A phenylalanine on one of the target's strands is the most distinctive residue of this binding site, where it sits among charged and polar neighbours. The target was a bacterial glutaredoxin family protein, and the binder was a nanobody of 121 residues.

Target sequence: MKSKVTIYSRHGCHLCDVMKDQVVQIQSDLQFTIEIIYIDKNIELEEKYGEQVPVIMIDGDIHDFFKLNETRFRKALTS

Starting nanobody: QVQLQESGGGLVQPGGSLRLSCAASGRTSDIYAMSWFRQAPGKEREFVATANWDDGDTFYADSVQGRFTVSRDNAKNTVYLQMNSLKPEDTAVYYCAIDVLSNTYTLRQYWGQGTQVTVSS

A model of the two together, with the target as the first chain:
Amino acid sequence: MKSKVTIYSRHGCHLCDVMKDQVVQIQSDLQFTIEIIYIDKNIELEEKYGEQVPVIMIDGDIHDFFKLNETRFRKALTS
Amino acid sequence: QVQLQESGGGLVQPGGSLRLSCAASGRTSDIYAMSWFRQAPGKEREFVATANWDDGDTFYADSVQGRFTVSRDNAKNTVYLQMNSLKPEDTAVYYCAIDVLSNTYTLRQYWGQGTQVTVSS
């Protein structure tokens, strides 16, 4: 069963774009699904994540935010 | 478990400065990041600043960028928030938060009790 990777993002967010690109590139090597959730205009999500995006989760658990540590991410997906 | 103790809050005039400290104790071997949040009366808690523990990278809310500086002292397991050019809008309870690595490479977040900052003439 593949891991599910979720990224909370916002339109116009440079760090979010960097993390999304990085995760897509890693997907060429590793098996997992990606879900992108945009928090724009969602009051609850904006309050929870709004100034901390991007936030990346693996199978519903918070894994990283702002920048992705690629070595740690790959290790989490291969263990 | 991790315990967090904030200090340094108080009453200050607009344009003034304060320095907050937050010391982590207990199981502190896997600190990933320490952060500051704040909550004004009648408002939701909002992010202020983060210091990543390993490389020291910092991230700020837009509302404080250029006025506040977060820093850390890895040896003391302590994060600081230097607050300059304070405005009445900065009045809030300031909370320290810590993200620690778990056994499964997930982050767990713990919170302090908060310290009051009041900016008033």
């Amino acid at each position: 069963m593949k891991s599910k990777v979720t990224i909370y993002s916002r339109h116009g967010c440079h760090l979010c774009d960097v993390m999304k690109d990085q995760v897509v590139q890693i997907q060429s090597d590793l098996q997992f699904t990606i879900e992108i959730i945009y928090i724009d205009k969602n009051i609850e999500l904006e309050e929870k994540y709004g100034e901390q995006v991007p936030v990346i989760m693996i199978d519903g658990d918070i894994h990283d935010f702002f920048k992705l540590n690629e070595t740690r991410f790959r290790k989490a997906l291969t263990s | 478990q991790v315990q967090l103790q904030e200090s340094g809050g108080g009453l200050v005039q607009p344009g003034g400065s304060l320095r907050l400290s937050c010391a982590a104790s207990g199981r502190t071997s896997d600190i990933y990041a320490m952060s500051w949040f704040r909550q004004a009366p009648g408002k939701e808690r909002e992010f202020v600043a983060t210091a990543n523990w390993d490389d020291g990278d910092t991230f700020y809310a837009d509302s404080v960028q250029g006025r506040f500086t977060v820093s850390r002292d890895n040896a003391k397991n302590t994060v600081y928030l230097q607050m300059n050019s304070l405005k009445p809008e900065d009045t809030a309870v300031y909370y320290c938060a810590i993200d620690v690595l778990s056994n499964t490479y997930t982050l767990r977040q713990y919170w302090g009790q908060g310290t009051q900052v009041t900016v008033s003439s």

Every structure and effect described here was computed, with designs judged on their predicted interfaces and nothing measured. Numbering runs sequentially along each chain, without an antibody scheme. Substituted residues always belong to the binder, and the partners they touch belong to the target.

## Step 1: Asp99→Ser + Leu101→Phe

In CDR3, Asp99 lay against the target's Phe65 and Leu101 against Arg72. Replacing both gave a much poorer predicted binder, with no reliable placement on the target. Shortening one side chain while enlarging the other may have spoiled the loop's fit.

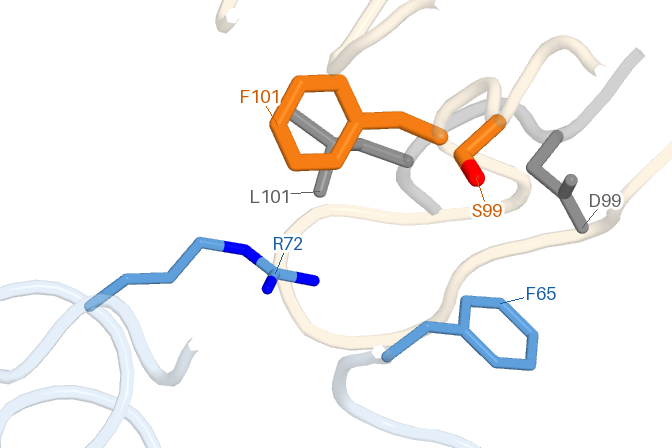
Asp99→Ser + Leu101→Phe beside Phe65 and Arg72, with old side chains in gray, new ones in orange and target residues in blue. Dashes in these pictures mark polar contacts in a single prediction; the discussion ignores those that don't recur across predictions.

## Step 2: Ser29→Phe + Ala33→Arg

Within CDR1, Ser29 had no consistent partner, while Ala33 touched Phe65. This pair was expected to hurt, and the modelled complex became uncertain. A long, charged arginine may have suited that spot poorly, though Phe29 could also have contributed.

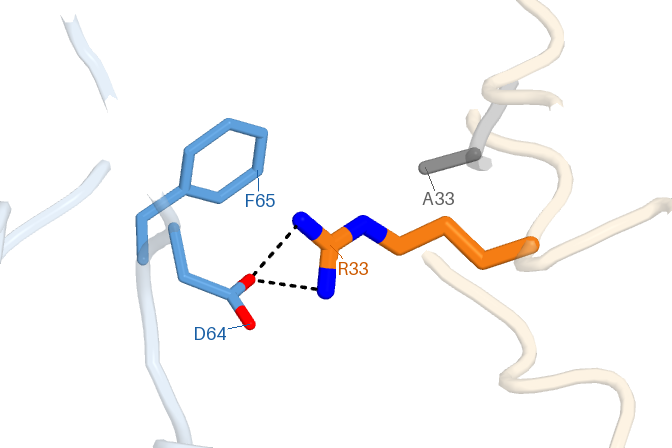
Ala33→Arg near the target's Asp64 and Phe65.

## Step 3: Thr104→Asp + Thr106→Ser

Thr104 in CDR3 made no lasting contact, and nearby Thr106 rested on Asp61. The variant was a better predicted binder and became the best design so far. Ser106 kept the Asp61 contact, while Asp104 just grazed Arg72. A negative charge near that arginine may have helped, but the contacts changed too little to settle the cause.

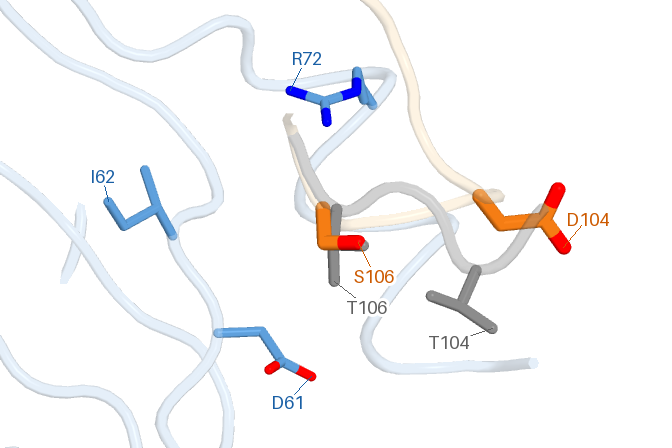
Thr104→Asp + Thr106→Ser with the target's Asp61, Ile62 and Arg72.

## Step 4: Thr50→Ile + Leu107→Phe

Thr50 in CDR2 touched Phe66. Leu107 in CDR3 lay against His63 and Phe65, and its backbone hydrogen-bonded to that of Ile62. The substitutions were expected to reduce affinity sharply, and no dependable pose emerged. Backbone pairing needs close approach, which a bulkier ring might have obstructed.

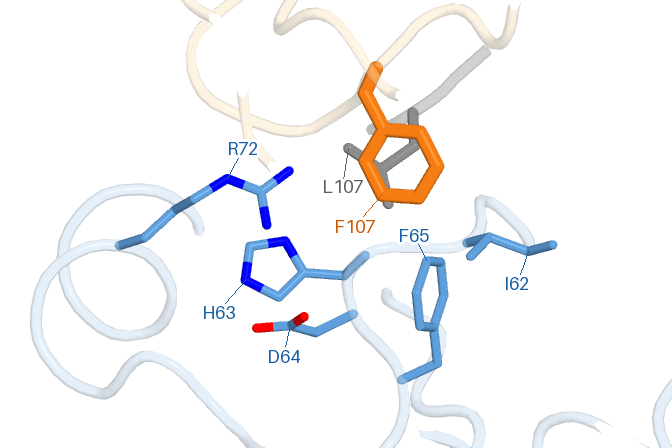
Leu107→Phe beside the target's Ile62, His63 and Phe65.

## Step 5: Thr50→Phe + Phe59→Val

Both CDR2 residues touched Phe66, and Phe59 also reached Leu15 and Lys67. A far poorer predicted binder resulted. Phe50 contacted Phe65 and Phe66, but Val59 no longer reached Phe66. The binder's Ala33 also lost Phe65, and its framework Phe47 lost Glu51. The relocated ring may have displaced its neighbours without replacing what Phe59 supplied.

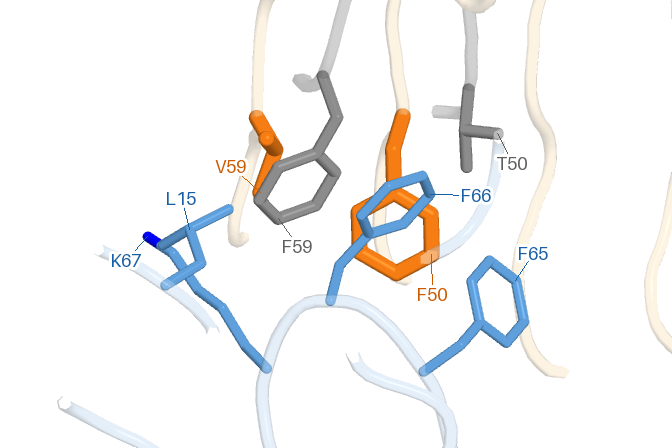
Thr50→Phe + Phe59→Val with the target's Leu15, Phe65, Phe66 and Lys67.

## Step 6: Tyr32→Lys + Asp55→Arg

Tyr32 in CDR1 hydrogen-bonded to Asp64 and leaned on both it and Arg72. Asp55 in CDR2 had formed a salt bridge with Lys67 in the best design so far. The changes were expected to hurt badly, leaving the docking unresolved. Each put a positive charge near a positive target residue, so repulsion was a plausible cause.

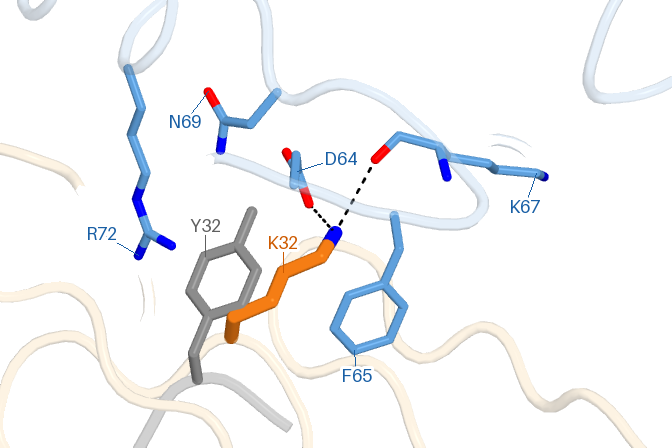
Tyr32→Lys near the target's Asp64, Lys67 and Arg72.

## Step 7: Thr50→Val + Asp99→Ser

Thr50 and Asp99 contacted the adjacent target rings, Phe66 and Phe65 respectively. Predicted binding was much poorer, and no trustworthy pose was found. Valine has threonine's shape without its hydroxyl, so the loss of that group, or of the Asp99 carboxylate, may have mattered.

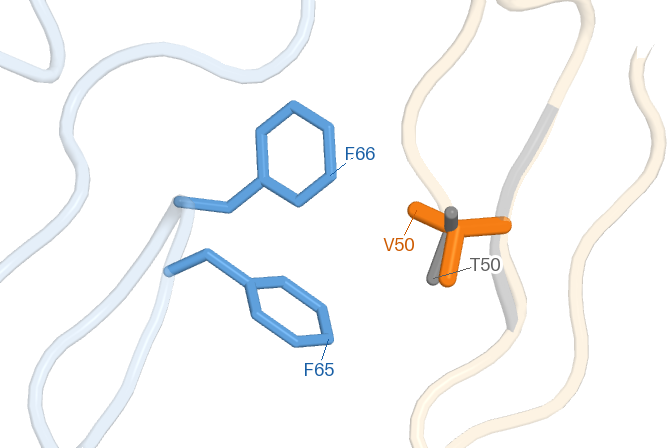
Thr50→Val, laid onto the earlier design's pose, beside the target's Phe65 and Phe66.

## Step 8: Asp99→Glu + Leu107→Phe

Asp99 and Leu107 both touched Phe65, with Leu107 also meeting Ile62 and His63. Enlarging them was expected to reduce affinity greatly. The nanobody could not be placed with confidence, perhaps because the space around Phe65 became crowded.

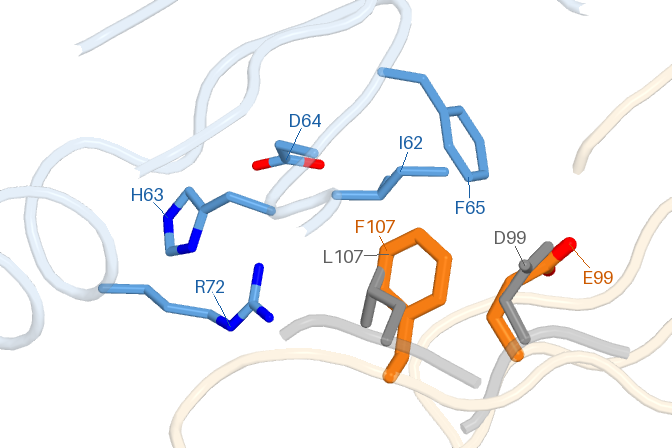
Asp99→Glu + Leu107→Phe around the target's His63 and Phe65.

## Step 9: Ala33→Phe + Asp55→Asn

Ala33 offered Phe65 only a methyl group, and Asp55 was paired with Lys67. These substitutions were expected to enhance affinity and were carried forward. Phe33 lay against Phe65, which Asp99 no longer touched, while Asn55 had no regular partner. Contact between the two rings probably outweighed the lost salt bridge, although neither change was tested alone.

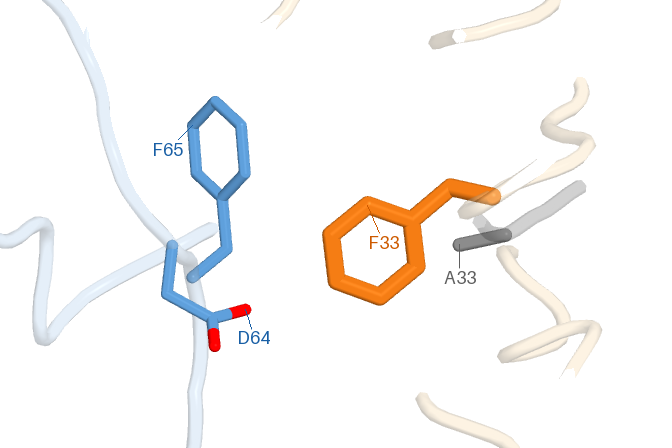
Ala33→Phe beside the target's Asp64 and Phe65.

## Step 10: Tyr105→Ile + Leu107→Tyr

Tyr105 in CDR3 covered Ile58, Asp61 and Ala76 and made a backbone hydrogen bond to His63. Leu107 still met Ile62, His63 and Phe65. This variant was a much poorer predicted binder, without a credible pose. Removing one ring and adding another may have disturbed the loop's seating along the target strand.

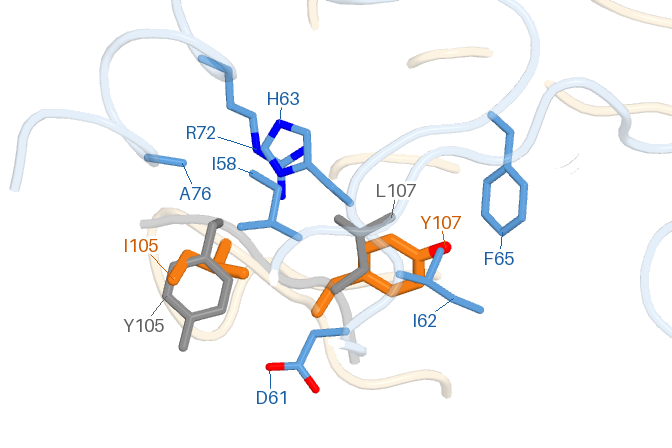
Tyr105→Ile + Leu107→Tyr with the target's Ile58, Asp61, His63, Phe65 and Ala76.

## Step 11: Tyr32→Lys + Phe33→Val

Tyr32 engaged Asp64 and Arg72, and Phe33 engaged Phe65. Exchanging both was expected to hurt severely, and the predicted arrangement was unreliable. CDR1 had lost two rings and a hydroxyl, which likely cost it much of its grip.

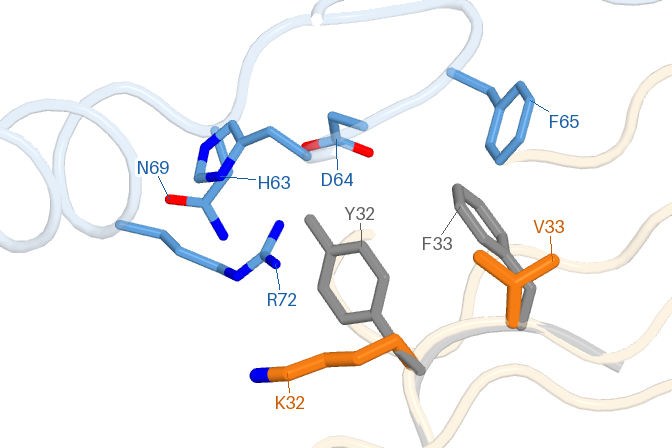
Tyr32→Lys + Phe33→Val, laid onto the earlier design's pose, near the target's Asp64, Phe65 and Arg72.

## Step 12: Phe59→Asp + Asp104→Glu

Phe59 spanned Leu15, Phe66 and Lys67, whereas Asp104 only brushed Arg72, Lys75 and Ala76. A large drop in affinity was predicted, with no well-defined complex. Putting a carboxylate against a mostly hydrophobic patch seemed a likelier cause than lengthening a peripheral acid.

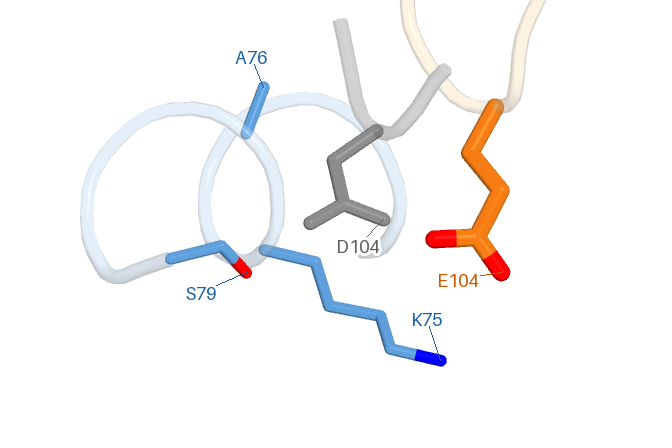
Asp104→Glu near the target's Lys75, Ala76 and Ser79.

## Step 13: Phe33→Ala + Ser106→Thr

Phe33 contacted Phe65 and Ser106 contacted Asp61. Restoring the starting residues made a far poorer predicted binder. Thr106 still touched Asp61, but Ala33 scarcely reached Phe65. The binder's Asp99 regained Phe65, and its framework Asp62 lost a backbone hydrogen bond to Glu51. Together with step 9, this suggested that the ring at position 33 mattered, without excluding a role for position 106.

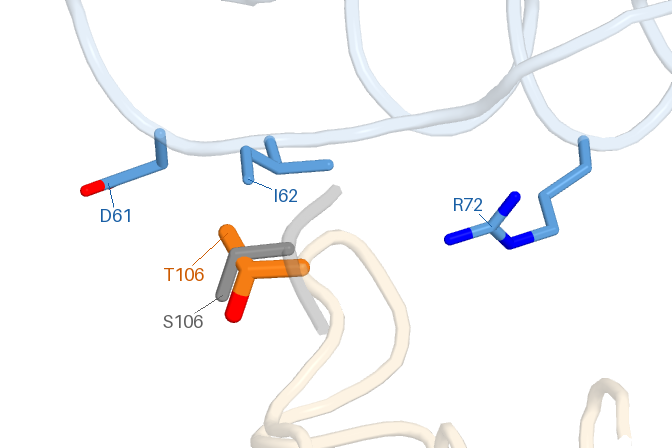
Ser106→Thr beside the target's Asp61, Ile62 and Arg72.

## Step 14: Tyr32→Phe + Asp57→Ser

Tyr32 hydrogen-bonded to Asp64, and Asp57 in CDR2 formed a salt bridge with Lys67. The pair was expected to reduce affinity markedly, and the pose became doubtful. With the ring retained, the likely losses were the tyrosine hydroxyl, the charge pairing, or both.

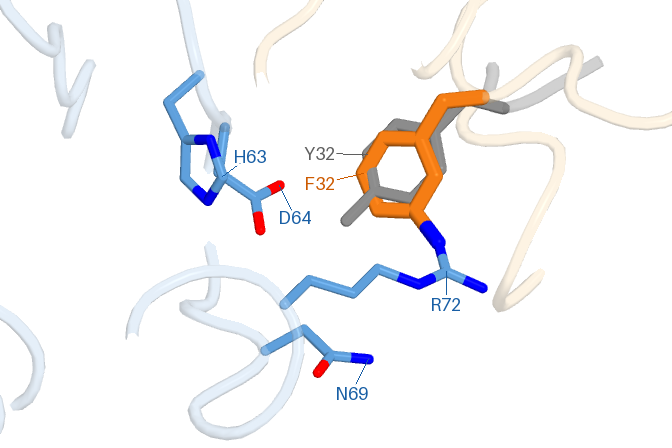
Tyr32→Phe near the target's Asp64, Asn69 and Arg72.

## Step 15: Val100→Leu + Gln109→Arg

Neither CDR3 residue had a persistent contact with the target. The substitutions were expected to help, and the variant became the best design so far. Leu100 still had no partner, but Arg109 hydrogen-bonded to Gln52. Arginine's longer reach probably added this contact, though an indirect effect of Leu100 remained possible.

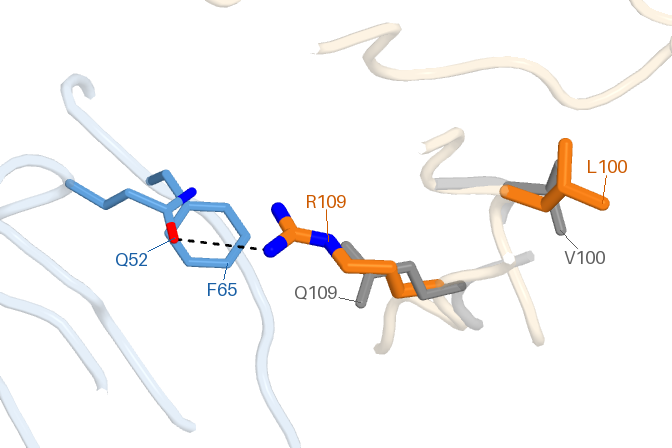
Val100→Leu + Gln109→Arg with the target's Gln52 and Phe65.

## Step 16: Leu101→Glu + Leu107→Tyr

Leu101 rested on Arg72, while Leu107 touched His63 and Phe65 and paired its backbone with Ile62. The result was a much poorer predicted binder. Glu101 gained a salt bridge to Arg72, but Tyr107, despite touching all three partners, lost the backbone bond. Elsewhere, the binder's Asp57 lost its bridge to Lys67, Phe59 lost Leu15, and Asp104 approached the like-charged Asp61. The larger ring may have shifted the whole interface, at a cost one new salt bridge could not repay.

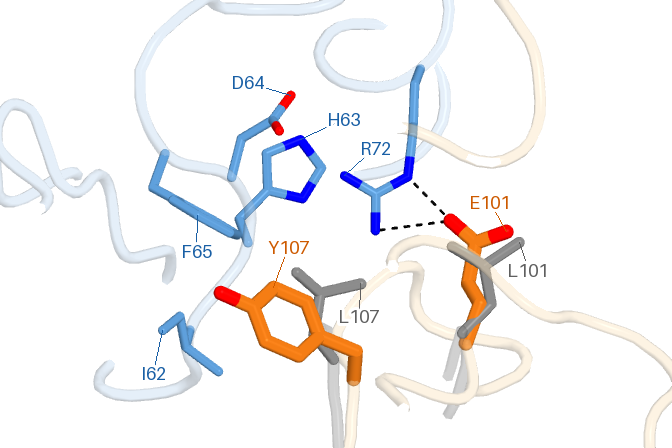
Leu101→Glu + Leu107→Tyr with the target's Ile62, His63, Phe65 and Arg72.

## Step 17: Tyr32→Ser + Thr50→Pro

Tyr32 contacted Asp64 and Arg72, and Thr50 contacted Phe66. Changing them was expected to hurt greatly, and no convincing pose remained. Serine was probably too short to stand in for tyrosine, and proline may have distorted the start of CDR2.

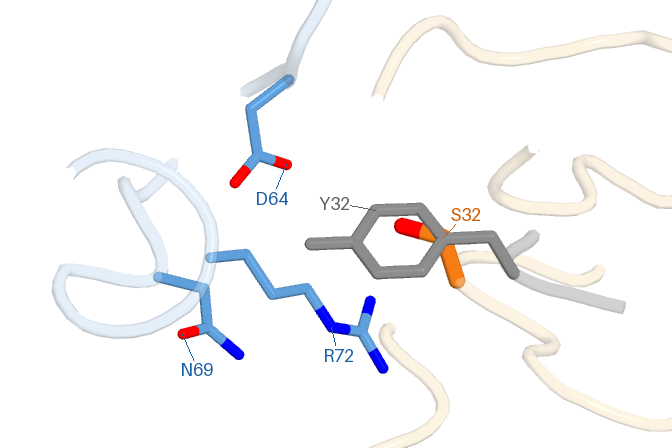
Tyr32→Ser near the target's Asp64, Asn69 and Arg72.

## The resulting design

The overall best came from step 15 and carried Ala33→Phe + Asp55→Asn + Val100→Leu + Thr104→Asp + Thr106→Ser + Gln109→Arg. It was a far better predicted binder than the starting nanobody, with a confidently modelled interface.

Final sequence: QVQLQESGGGLVQPGGSLRLSCAASGRTSDIYFMSWFRQAPGKEREFVATANWDNGDTFYADSVQGRFTVSRDNAKNTVYLQMNSLKPEDTAVYYCAIDLLSNDYSLRRYWGQGTQVTVSS

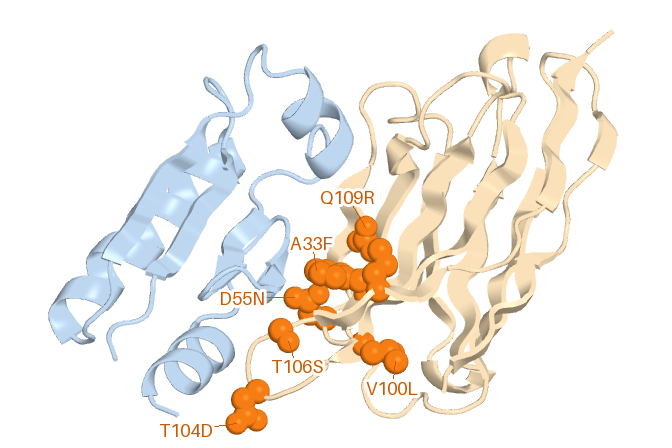
The whole final complex, with the target in pale blue, the binder in pale orange and side chains that differ from the start as orange spheres.

## What this target wants

The predictions favored hydrophobic cover for the target's Phe65 and Phe66. On the binder, this meant an aromatic ring at position 33 and leucine at 107 for Phe65, and Phe47, Phe59 and a small, polar Thr50 for Phe66. Along the target strand, the favored designs kept Tyr105 and the backbone bond from Leu107 to Ile62, with serine at 106.

Around this core, they kept Tyr32 for its ring and its bond to Asp64, Leu101 against Arg72, and acidic Asp57 facing Lys67. They also favored a long hydrogen-bond donor, Arg109, reaching Gln52. The salt bridge from binder position 55 appeared dispensable.

The predictions argued against aromatic residues at binder position 107, smaller or charged residues at 33 and 59, and any tested replacement of Tyr32, Thr50 or Asp99. Because substitutions always came in pairs, these preferences are inferences, best supported where different pairings gave the same outcome.